# Replacements at a minibinder's interface with a SinR family protein

The target was a SinR family protein from the Terrabacteria group, and the sequence used may represent a single domain of it.

Target sequence: MTKYLVSYDLSRPGQDYSKLIEHMKSYGTWAHPLKSVWVIVTTKTAVAVRNDASAYLDANDKILVVELGHPAAWRGLSDELTQWLKNNL

The site centred on a target strand, Thr29 to Ala31, and its flanking loop residues, including Gly28, His32 and Lys35. On one side lay Asp16, Tyr17 and a helix bearing Ile21, Glu22 and Lys25. On the other lay Ser78 and a helix bearing Glu80, Leu81, Trp84 and Asn88.

The starting minibinder, 91 residues long: MSELERLIEELRRAAPGASPRARRILESDSRRVLELVERGNGENLANPFMEDVEDELPESQRRRYRRAARRVRRQARREARRRLLASLRSR

In the starting model, binder helix 2 met the target's Asp16 to Lys25 stretch, and the following loop lay against target Trp30. Binder helix 3 reached target Lys25, His32 and Ser78, while helix 4 supplied a salt bridge to Glu80.

Nothing here was measured in an experiment: all structures and effects on binding were computed. A script chose the replacements, all in the binder, and each variant was compared with the baseline, the best design up to that point.

## The binder loop and the target strand

The first variant, p.Glu43Gln, gave a predicted gain. Neither the old glutamate nor the new glutamine held a steady contact with the target, so the contacts did not explain the result. The replacement removed a negative charge from the loop at almost no change in size, and Gln43 entered the baseline.

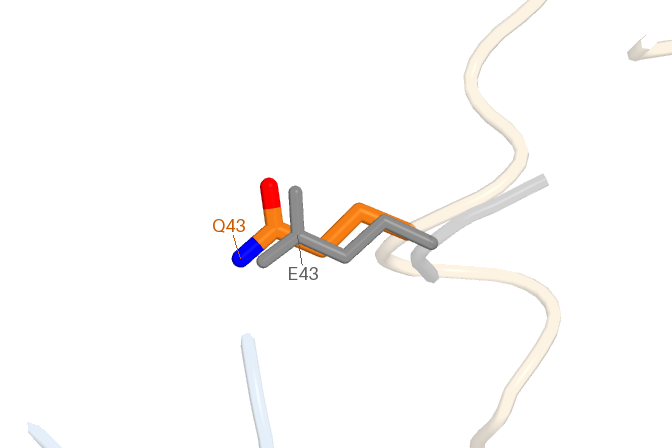
The p.Glu43Gln replacement, with no target residue near enough to draw; close-ups show the old side chain in gray, the new one in orange and target residues in blue. Each close-up shows one of several predicted models, with close polar atoms joined by dashes; some don't hold up in repeat predictions, and the text doesn't count them.

With p.Asn47Ser/p.Phe49Pro, the modelled interaction became much weaker. Binder Asn47 had hydrogen-bonded to the backbone of target Gly28 and Trp30 and rested against Thr29 and Trp30, while binder Phe49 also lay on Trp30. The variant could not be placed reliably on the target. Serine has less reach than asparagine, and proline removes an aromatic ring while restricting the backbone, so either could have disturbed the loop.

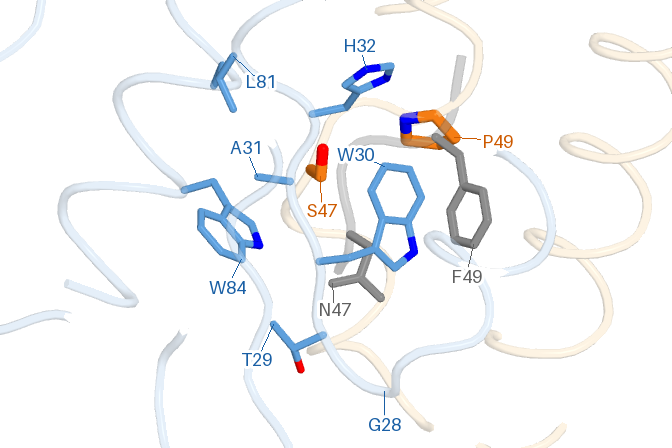
The p.Asn47Ser/p.Phe49Pro replacements beside target Gly28 to His32, Leu81 and Trp84.

The combination p.Asn44Thr/p.Asn47Ile/p.Phe49Tyr produced a large predicted loss. Binder Asn44 had touched target Gly28, next to the contacts of Asn47 and Phe49, and the new arrangement was uncertain. Tyrosine preserved the aromatic ring, but an isoleucine side chain cannot form the hydrogen bonds of an amide. That was a plausible cause, though not separable from the other replacements.

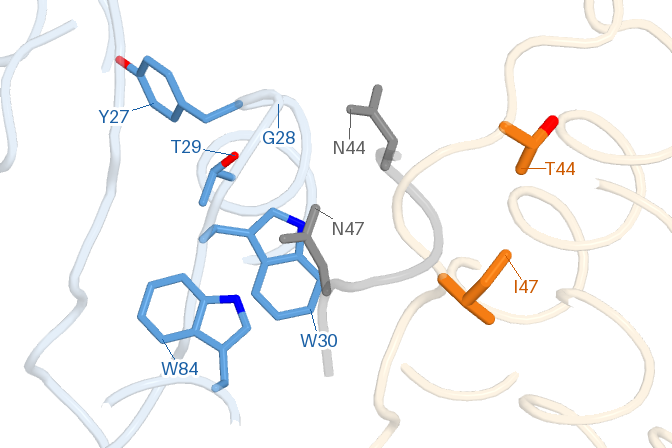
The p.Asn47Ile and p.Asn44Thr replacements laid onto the baseline pose, near target Tyr27 to Trp30 and Trp84.

## The charged contacts on either side of the loop

For p.Arg24Phe/p.Asn47Leu/p.Asp52Tyr, predicted affinity decreased sharply. In the baseline, binder Arg24 in helix 2 formed a salt bridge with target Asp16. Binder Asp52 in helix 3 formed one with target Lys25, and also hydrogen-bonded to and lay against His32. The variant gave up both charges along with the Asn47 amide, and no dependable binding mode emerged. Leucine resembles asparagine in size, but offers no polar group to the target backbone.

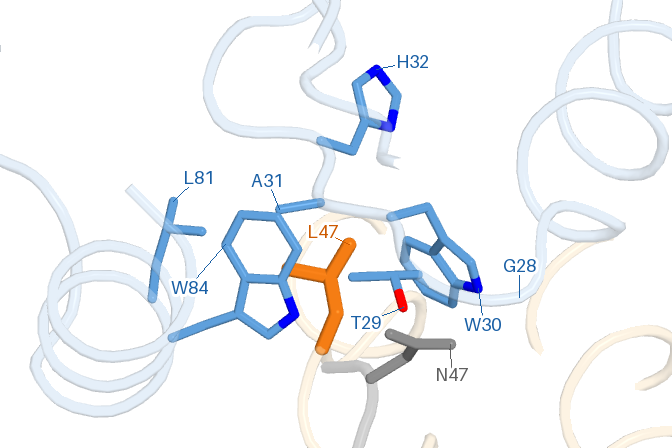
The p.Asn47Leu replacement superimposed on the baseline pose, with target Gly28 to His32, Leu81 and Trp84.

The variant p.Asn44Thr/p.Asp52Tyr/p.Glu56Ile was far inferior by the score. Its position on the target was unresolved even though Asn47 was intact. Binder Glu56, in helix 3, had made no steady contact, which directed suspicion toward Asn44 at target Gly28 and Asp52 at target Lys25 and His32. A bulky, neutral tyrosine would be a poor substitute for a short carboxylate paired with lysine.

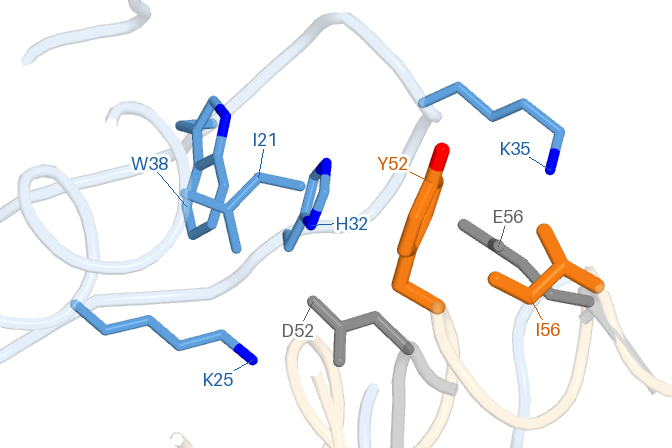
The p.Asp52Tyr and p.Glu56Ile replacements laid onto the baseline pose, near target Ile21, Lys25, His32, Lys35 and Trp38.

## The surface around target Glu80

The pair p.Glu51Arg/p.Arg73Leu was expected to reduce affinity. Binder Glu51, in helix 3, had hydrogen-bonded to target Ser78, whereas Arg51 only grazed Ser78 and Glu80. In helix 4, binder Arg73 had lain against target Glu80 in a salt bridge, and Leu73 made no lasting contact. Moving the positive charge thus failed to recreate the pairing. New contacts elsewhere, from binder Ser28 to target Glu22 and binder Pro48 to target Leu81, apparently did not compensate.

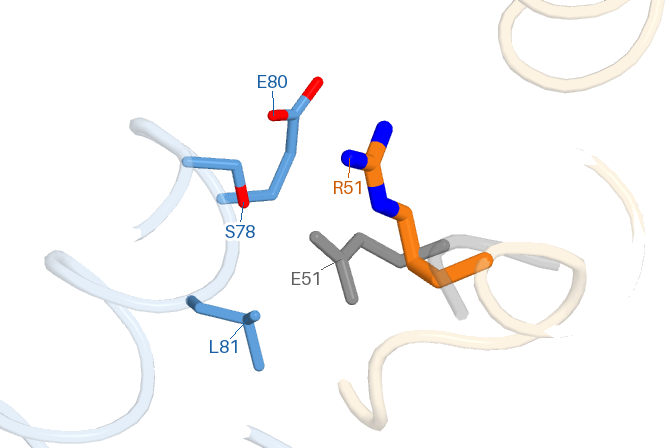
The p.Glu51Arg replacement beside target Ser78, Glu80 and Leu81.

A large predicted loss followed p.Arg77Asn, also in helix 4. The variant could not be docked with confidence, although binder Arg77 had held no steady target contact, so no broken contact accounted for the result. Its positive charge may have complemented nearby target Glu80, or the helix may have suffered from asparagine, a poorer helix former.

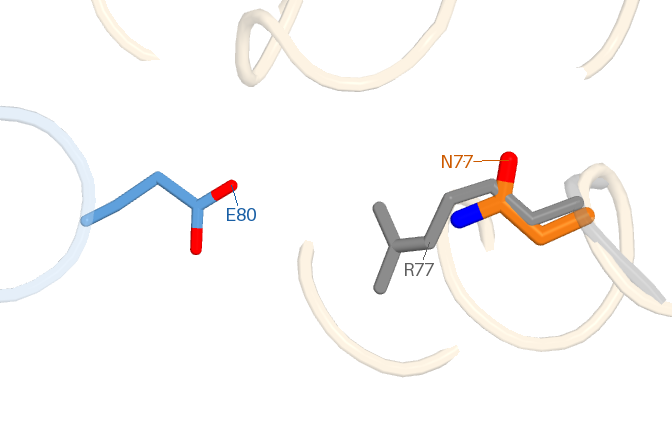
The p.Arg77Asn replacement superimposed on the baseline pose, near target Glu80.

Under p.Asp29Glu/p.Asn47Glu/p.Glu51Asp, the modelled interaction weakened greatly. Binder Asp29 in helix 2 had formed a salt bridge with target Lys25, and Glu51 had reached target Ser78. Their replacements kept the charge but altered the length. Glutamate at binder position 47, meanwhile, could not donate a hydrogen bond to a backbone carbonyl as asparagine can. The complex was too uncertain to show which change mattered.

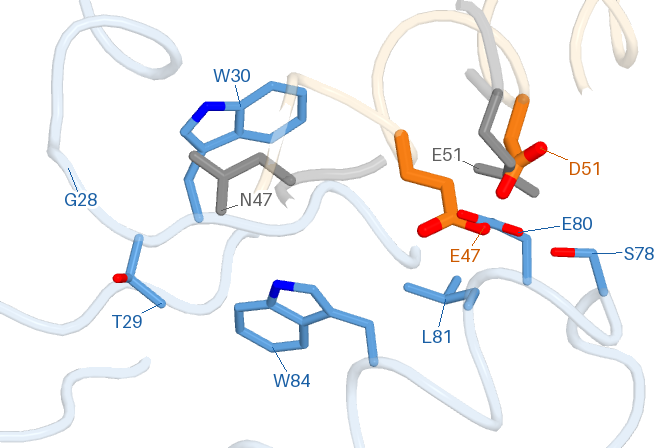
The p.Asn47Glu and p.Glu51Asp replacements laid onto the baseline pose, with target Gly28 to Trp30, Ser78, Glu80, Leu81 and Trp84.

The variant p.Ala46Ser/p.Arg73Thr was expected to reduce affinity substantially. Binder Ala46, in the loop, had only brushed target Trp84, while Arg73 had paired with target Glu80. No trustworthy placement was found. Threonine lacks both the length and the charge for that salt bridge, which made it the likelier cause, though the serine was not tested alone.

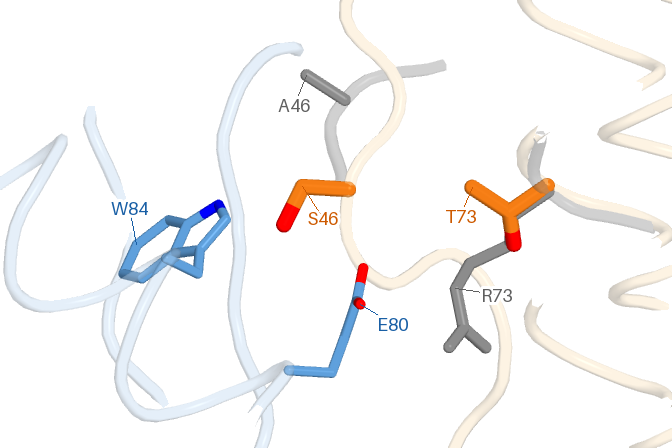
The p.Arg73Thr and p.Ala46Ser replacements superimposed on the baseline pose, near target Glu80 and Trp84.

## From target Trp30 to the Asp16 and Lys35 loops

On its own, p.Pro48Tyr gave a predicted loss. Binder Pro48 had nestled against target Trp30, Ala31 and Trp84, whereas tyrosine touched only Trp30, and the binder shifted. Binder Gln43 gained a hydrogen bond to target Thr29, and Asn44 traded its packing on Gly28 for a hydrogen bond to that residue's backbone and contact with Thr29. Binder Asn47 lost its hold on both Gly28 and Thr29. The larger ring seemed to reseat the loop, at a net cost in this background.

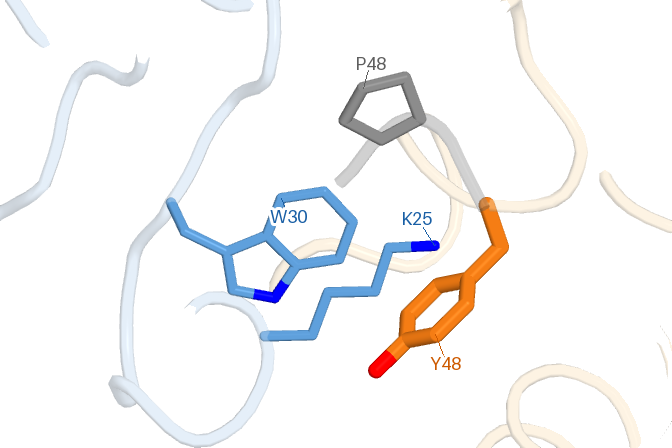
The p.Pro48Tyr replacement, with the old binder laid onto the new pose, beside target Lys25 and Trp30.

Predicted affinity decreased steeply with p.Arg31Lys/p.Asp55Tyr. Binder Arg31 in helix 2 had made only marginal contact with target Glu22, and Asp55 in helix 3 had no steady partner, yet the variant lacked a reliable binding mode. The contacts explained little, although removing a negative charge near target Lys35 may have contributed.

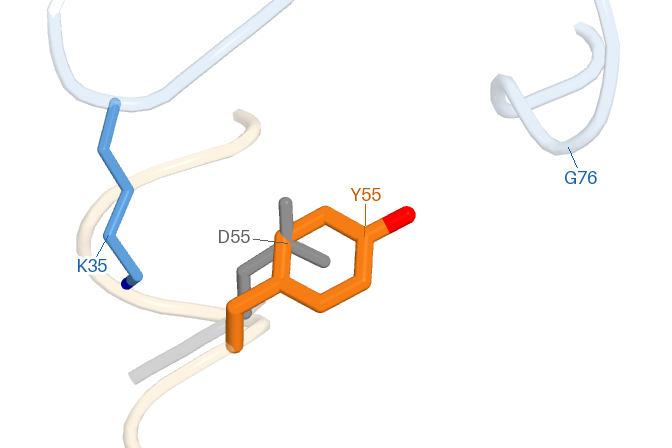
The p.Asp55Tyr replacement superimposed on the baseline pose, near target Lys35 and Gly76.

The single replacement p.Glu51His was far inferior by the score. In place of the glutamate's hydrogen bond to target Ser78, the histidine lay against target His32 and hydrogen-bonded to its backbone. Binder Asp52 lost its own packing against His32. The new contacts therefore came at the expense of existing ones, though that exchange hardly explained the size of the loss.

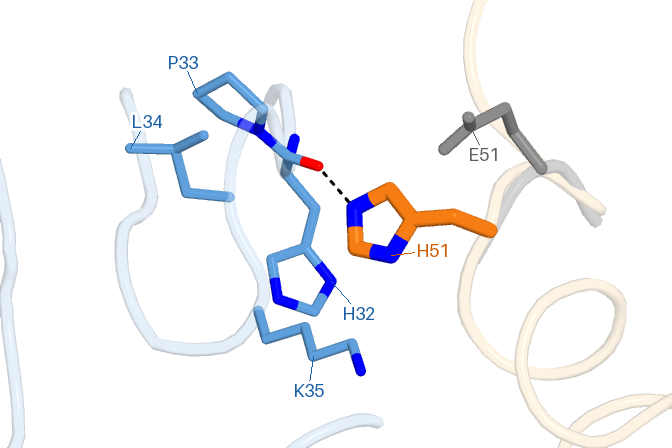
The p.Glu51His replacement, with the old binder laid onto the new pose, beside target His32 to Lys35.

With p.Arg21Val/p.Pro48Tyr/p.Glu51His, predicted affinity increased. Binder Arg21 in helix 2 had only skimmed target Asp16 and Ile21, whereas the compact valine settled against Asp16, Tyr17 and Ser18, and binder Ile25 gained contact with Tyr17. The binder shifted much as it had with Tyr48 alone: Gln43 bonded to target Thr29, and Asn44 took over the Gly28 backbone from Asn47. Tyr48 lay on target Trp30, and His51 had no steady partner.

Two replacements that were unfavorable singly thus belonged to a favorable combination. Closer packing at Val21 may have suited the shifted pose, but valine was never tested alone. All three replacements were carried forward.

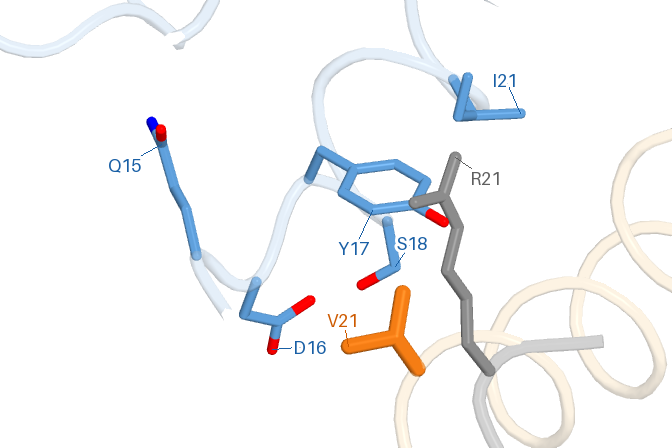
The p.Arg21Val replacement beside target Gln15 to Ser18 and Ile21.

## Binder helix 3 and the target lysines

Against this new baseline, p.Asp52Leu made the modelled interaction much weaker. Leucine found contacts with target Ile21 and His32, but the salt bridge to target Lys25 was gone. As an isolated replacement, it suggested that the negative charge was worth more here than added hydrophobic contact, consistent with the earlier variants containing Tyr52.

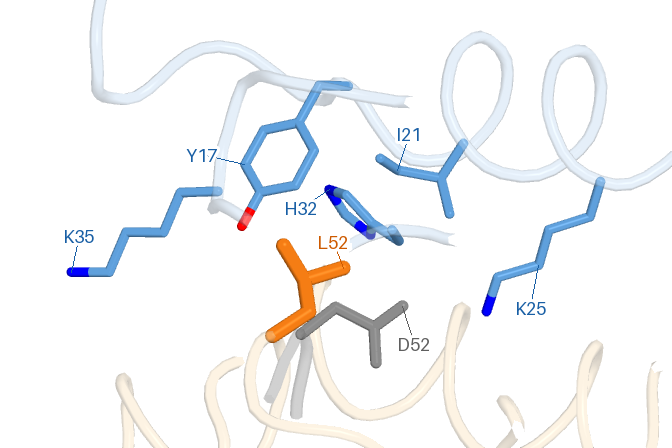
The p.Asp52Leu replacement among target Tyr17, Ile21, Lys25, His32 and Lys35.

One helical turn along, p.Asp55Ile brought a predicted loss. Binder Asp55 by now rested against target Lys35, and isoleucine did too, while binder Glu56 gained a hydrogen bond to target Tyr17. Since no contact was lost, the cause was unclear. An acidic residue may suit the neighborhood of a lysine even without a steady salt bridge.

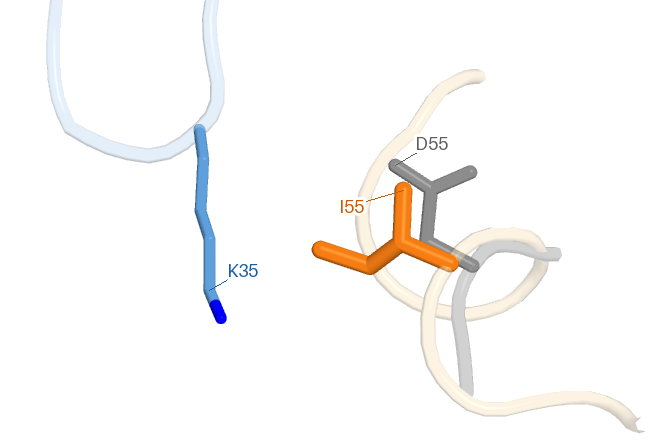
The p.Asp55Ile replacement beside target Lys35.

## The binder loop and its neighboring helices

The replacement p.Asn44Phe was expected to reduce affinity greatly. In the shifted pose, binder Asn44 hydrogen-bonded to the backbone of target Gly28 and Trp30 and lay against Thr29 and Trp30. Phenylalanine kept only the contact with Thr29, and binder Gln43 lost its hydrogen bond to that residue. A new salt bridge from binder Arg31 to target Glu22 and contact between binder Ala46 and target Glu80 did not offset this. The strand's exposed backbone appeared to need a polar partner.

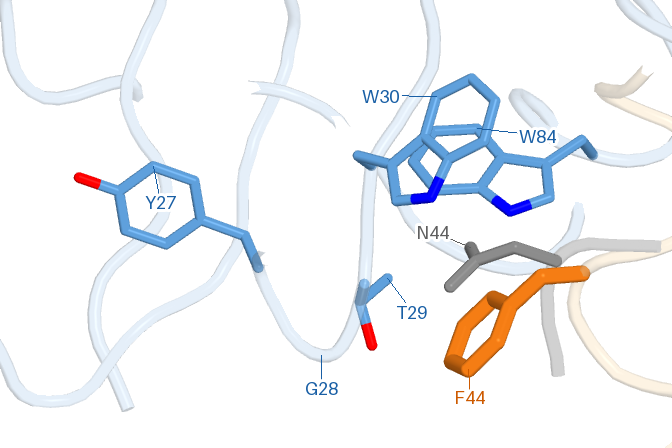
The p.Asn44Phe replacement beside target Tyr27 to Trp30 and Trp84.

The variant p.Leu36Glu/p.Gly42Arg was superior by the score. Neither binder position, 36 in helix 2 or 42 in the loop, touched the target steadily before or after. Elsewhere, binder Arg32 gained a hydrogen bond to the backbone of target Glu22 and contact with Lys25, and binder Gln43 settled against target Thr29. The effect was presumably indirect, perhaps through reduced loop flexibility once glycine was gone. Both replacements joined the baseline.

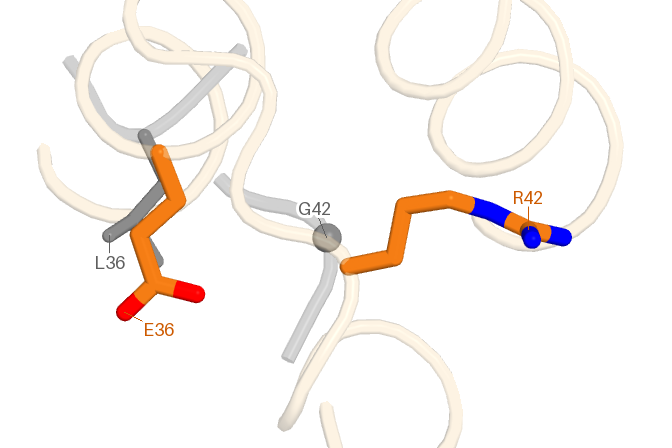
The p.Leu36Glu/p.Gly42Arg replacements, with no target residue close enough to be drawn.

For p.Arg24Met/p.Gln43Ile/p.Arg73Lys, the result was a large predicted loss. Binder Gln43 had been hydrogen-bonding to target Thr29 and Asn88, and through its backbone to Trp84. Isoleucine could not supply the side-chain bonds, methionine could not maintain the salt bridge from binder Arg24 to target Asp16, and lysine kept the charge facing target Glu80 but changed its geometry. With no credible placement for the variant, their effects could not be separated.

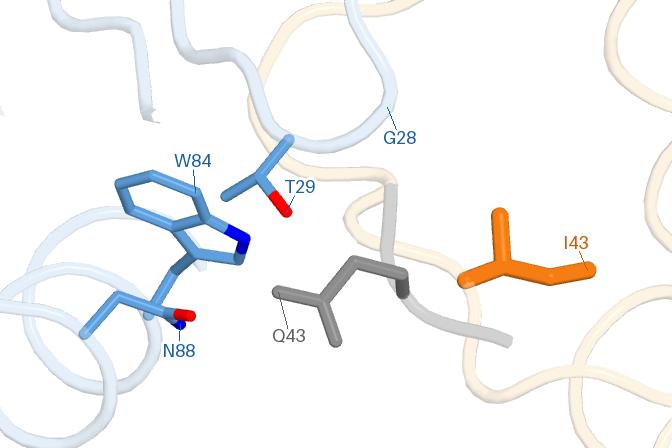
The p.Gln43Ile replacement laid onto the baseline pose, near target Gly28, Thr29, Trp84 and Asn88.

## The interface as a whole

The best design overall carried p.Arg21Val/p.Leu36Glu/p.Gly42Arg/p.Glu43Gln/p.Pro48Tyr/p.Glu51His. It was far superior to the start by the score, and its interface was modelled with confidence.

Final sequence: MSELERLIEELRRAAPGASPVARRILESDSRRVLEEVERGNRQNLANYFMHDVEDELPESQRRRYRRAARRVRRQARREARRRLLASLRSR

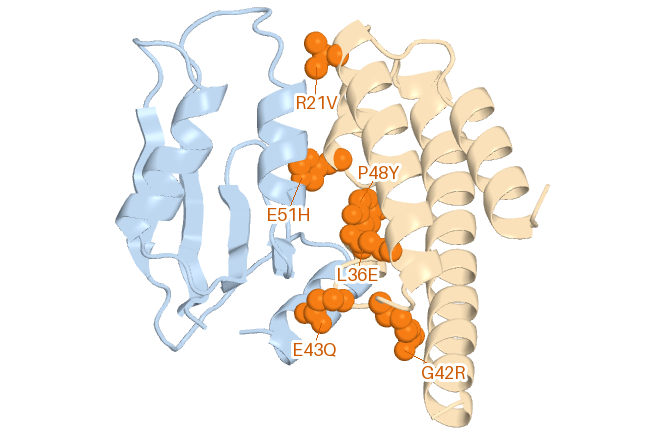
The final complex, with the target in pale blue, the binder in pale orange and side chains that differ from the start as orange spheres.

At the center of the site, the predictions favored amide side chains in the binder loop. In the final model, Asn44 bonded to the backbone of target Gly28 and Trp30, Asn47 to that of Trp30, and Gln43 to Thr29 and Asn88. Every variant that replaced Asn47 fared much worse, though each contained other changes.

Around this center, the predictions favored complementary charges: binder Asp29 and Asp52 for target Lys25, Asp55 near Lys35, Arg24 for Asp16, and Arg73 and Arg77 for Glu80. Single replacements supported Asp52, Asp55 and Arg77 most directly. Nonpolar packing came from binder Val21 and Ile25 around target Tyr17 and Ser18. Binder Tyr48 on target Trp30 and His51 at target His32 and Lys35 were favored only together with Val21.

The changes to avoid, by these predictions, were hydrophobic replacements for the loop amides or the acidic residues facing lysines, and the removal of positive charge near target Glu80.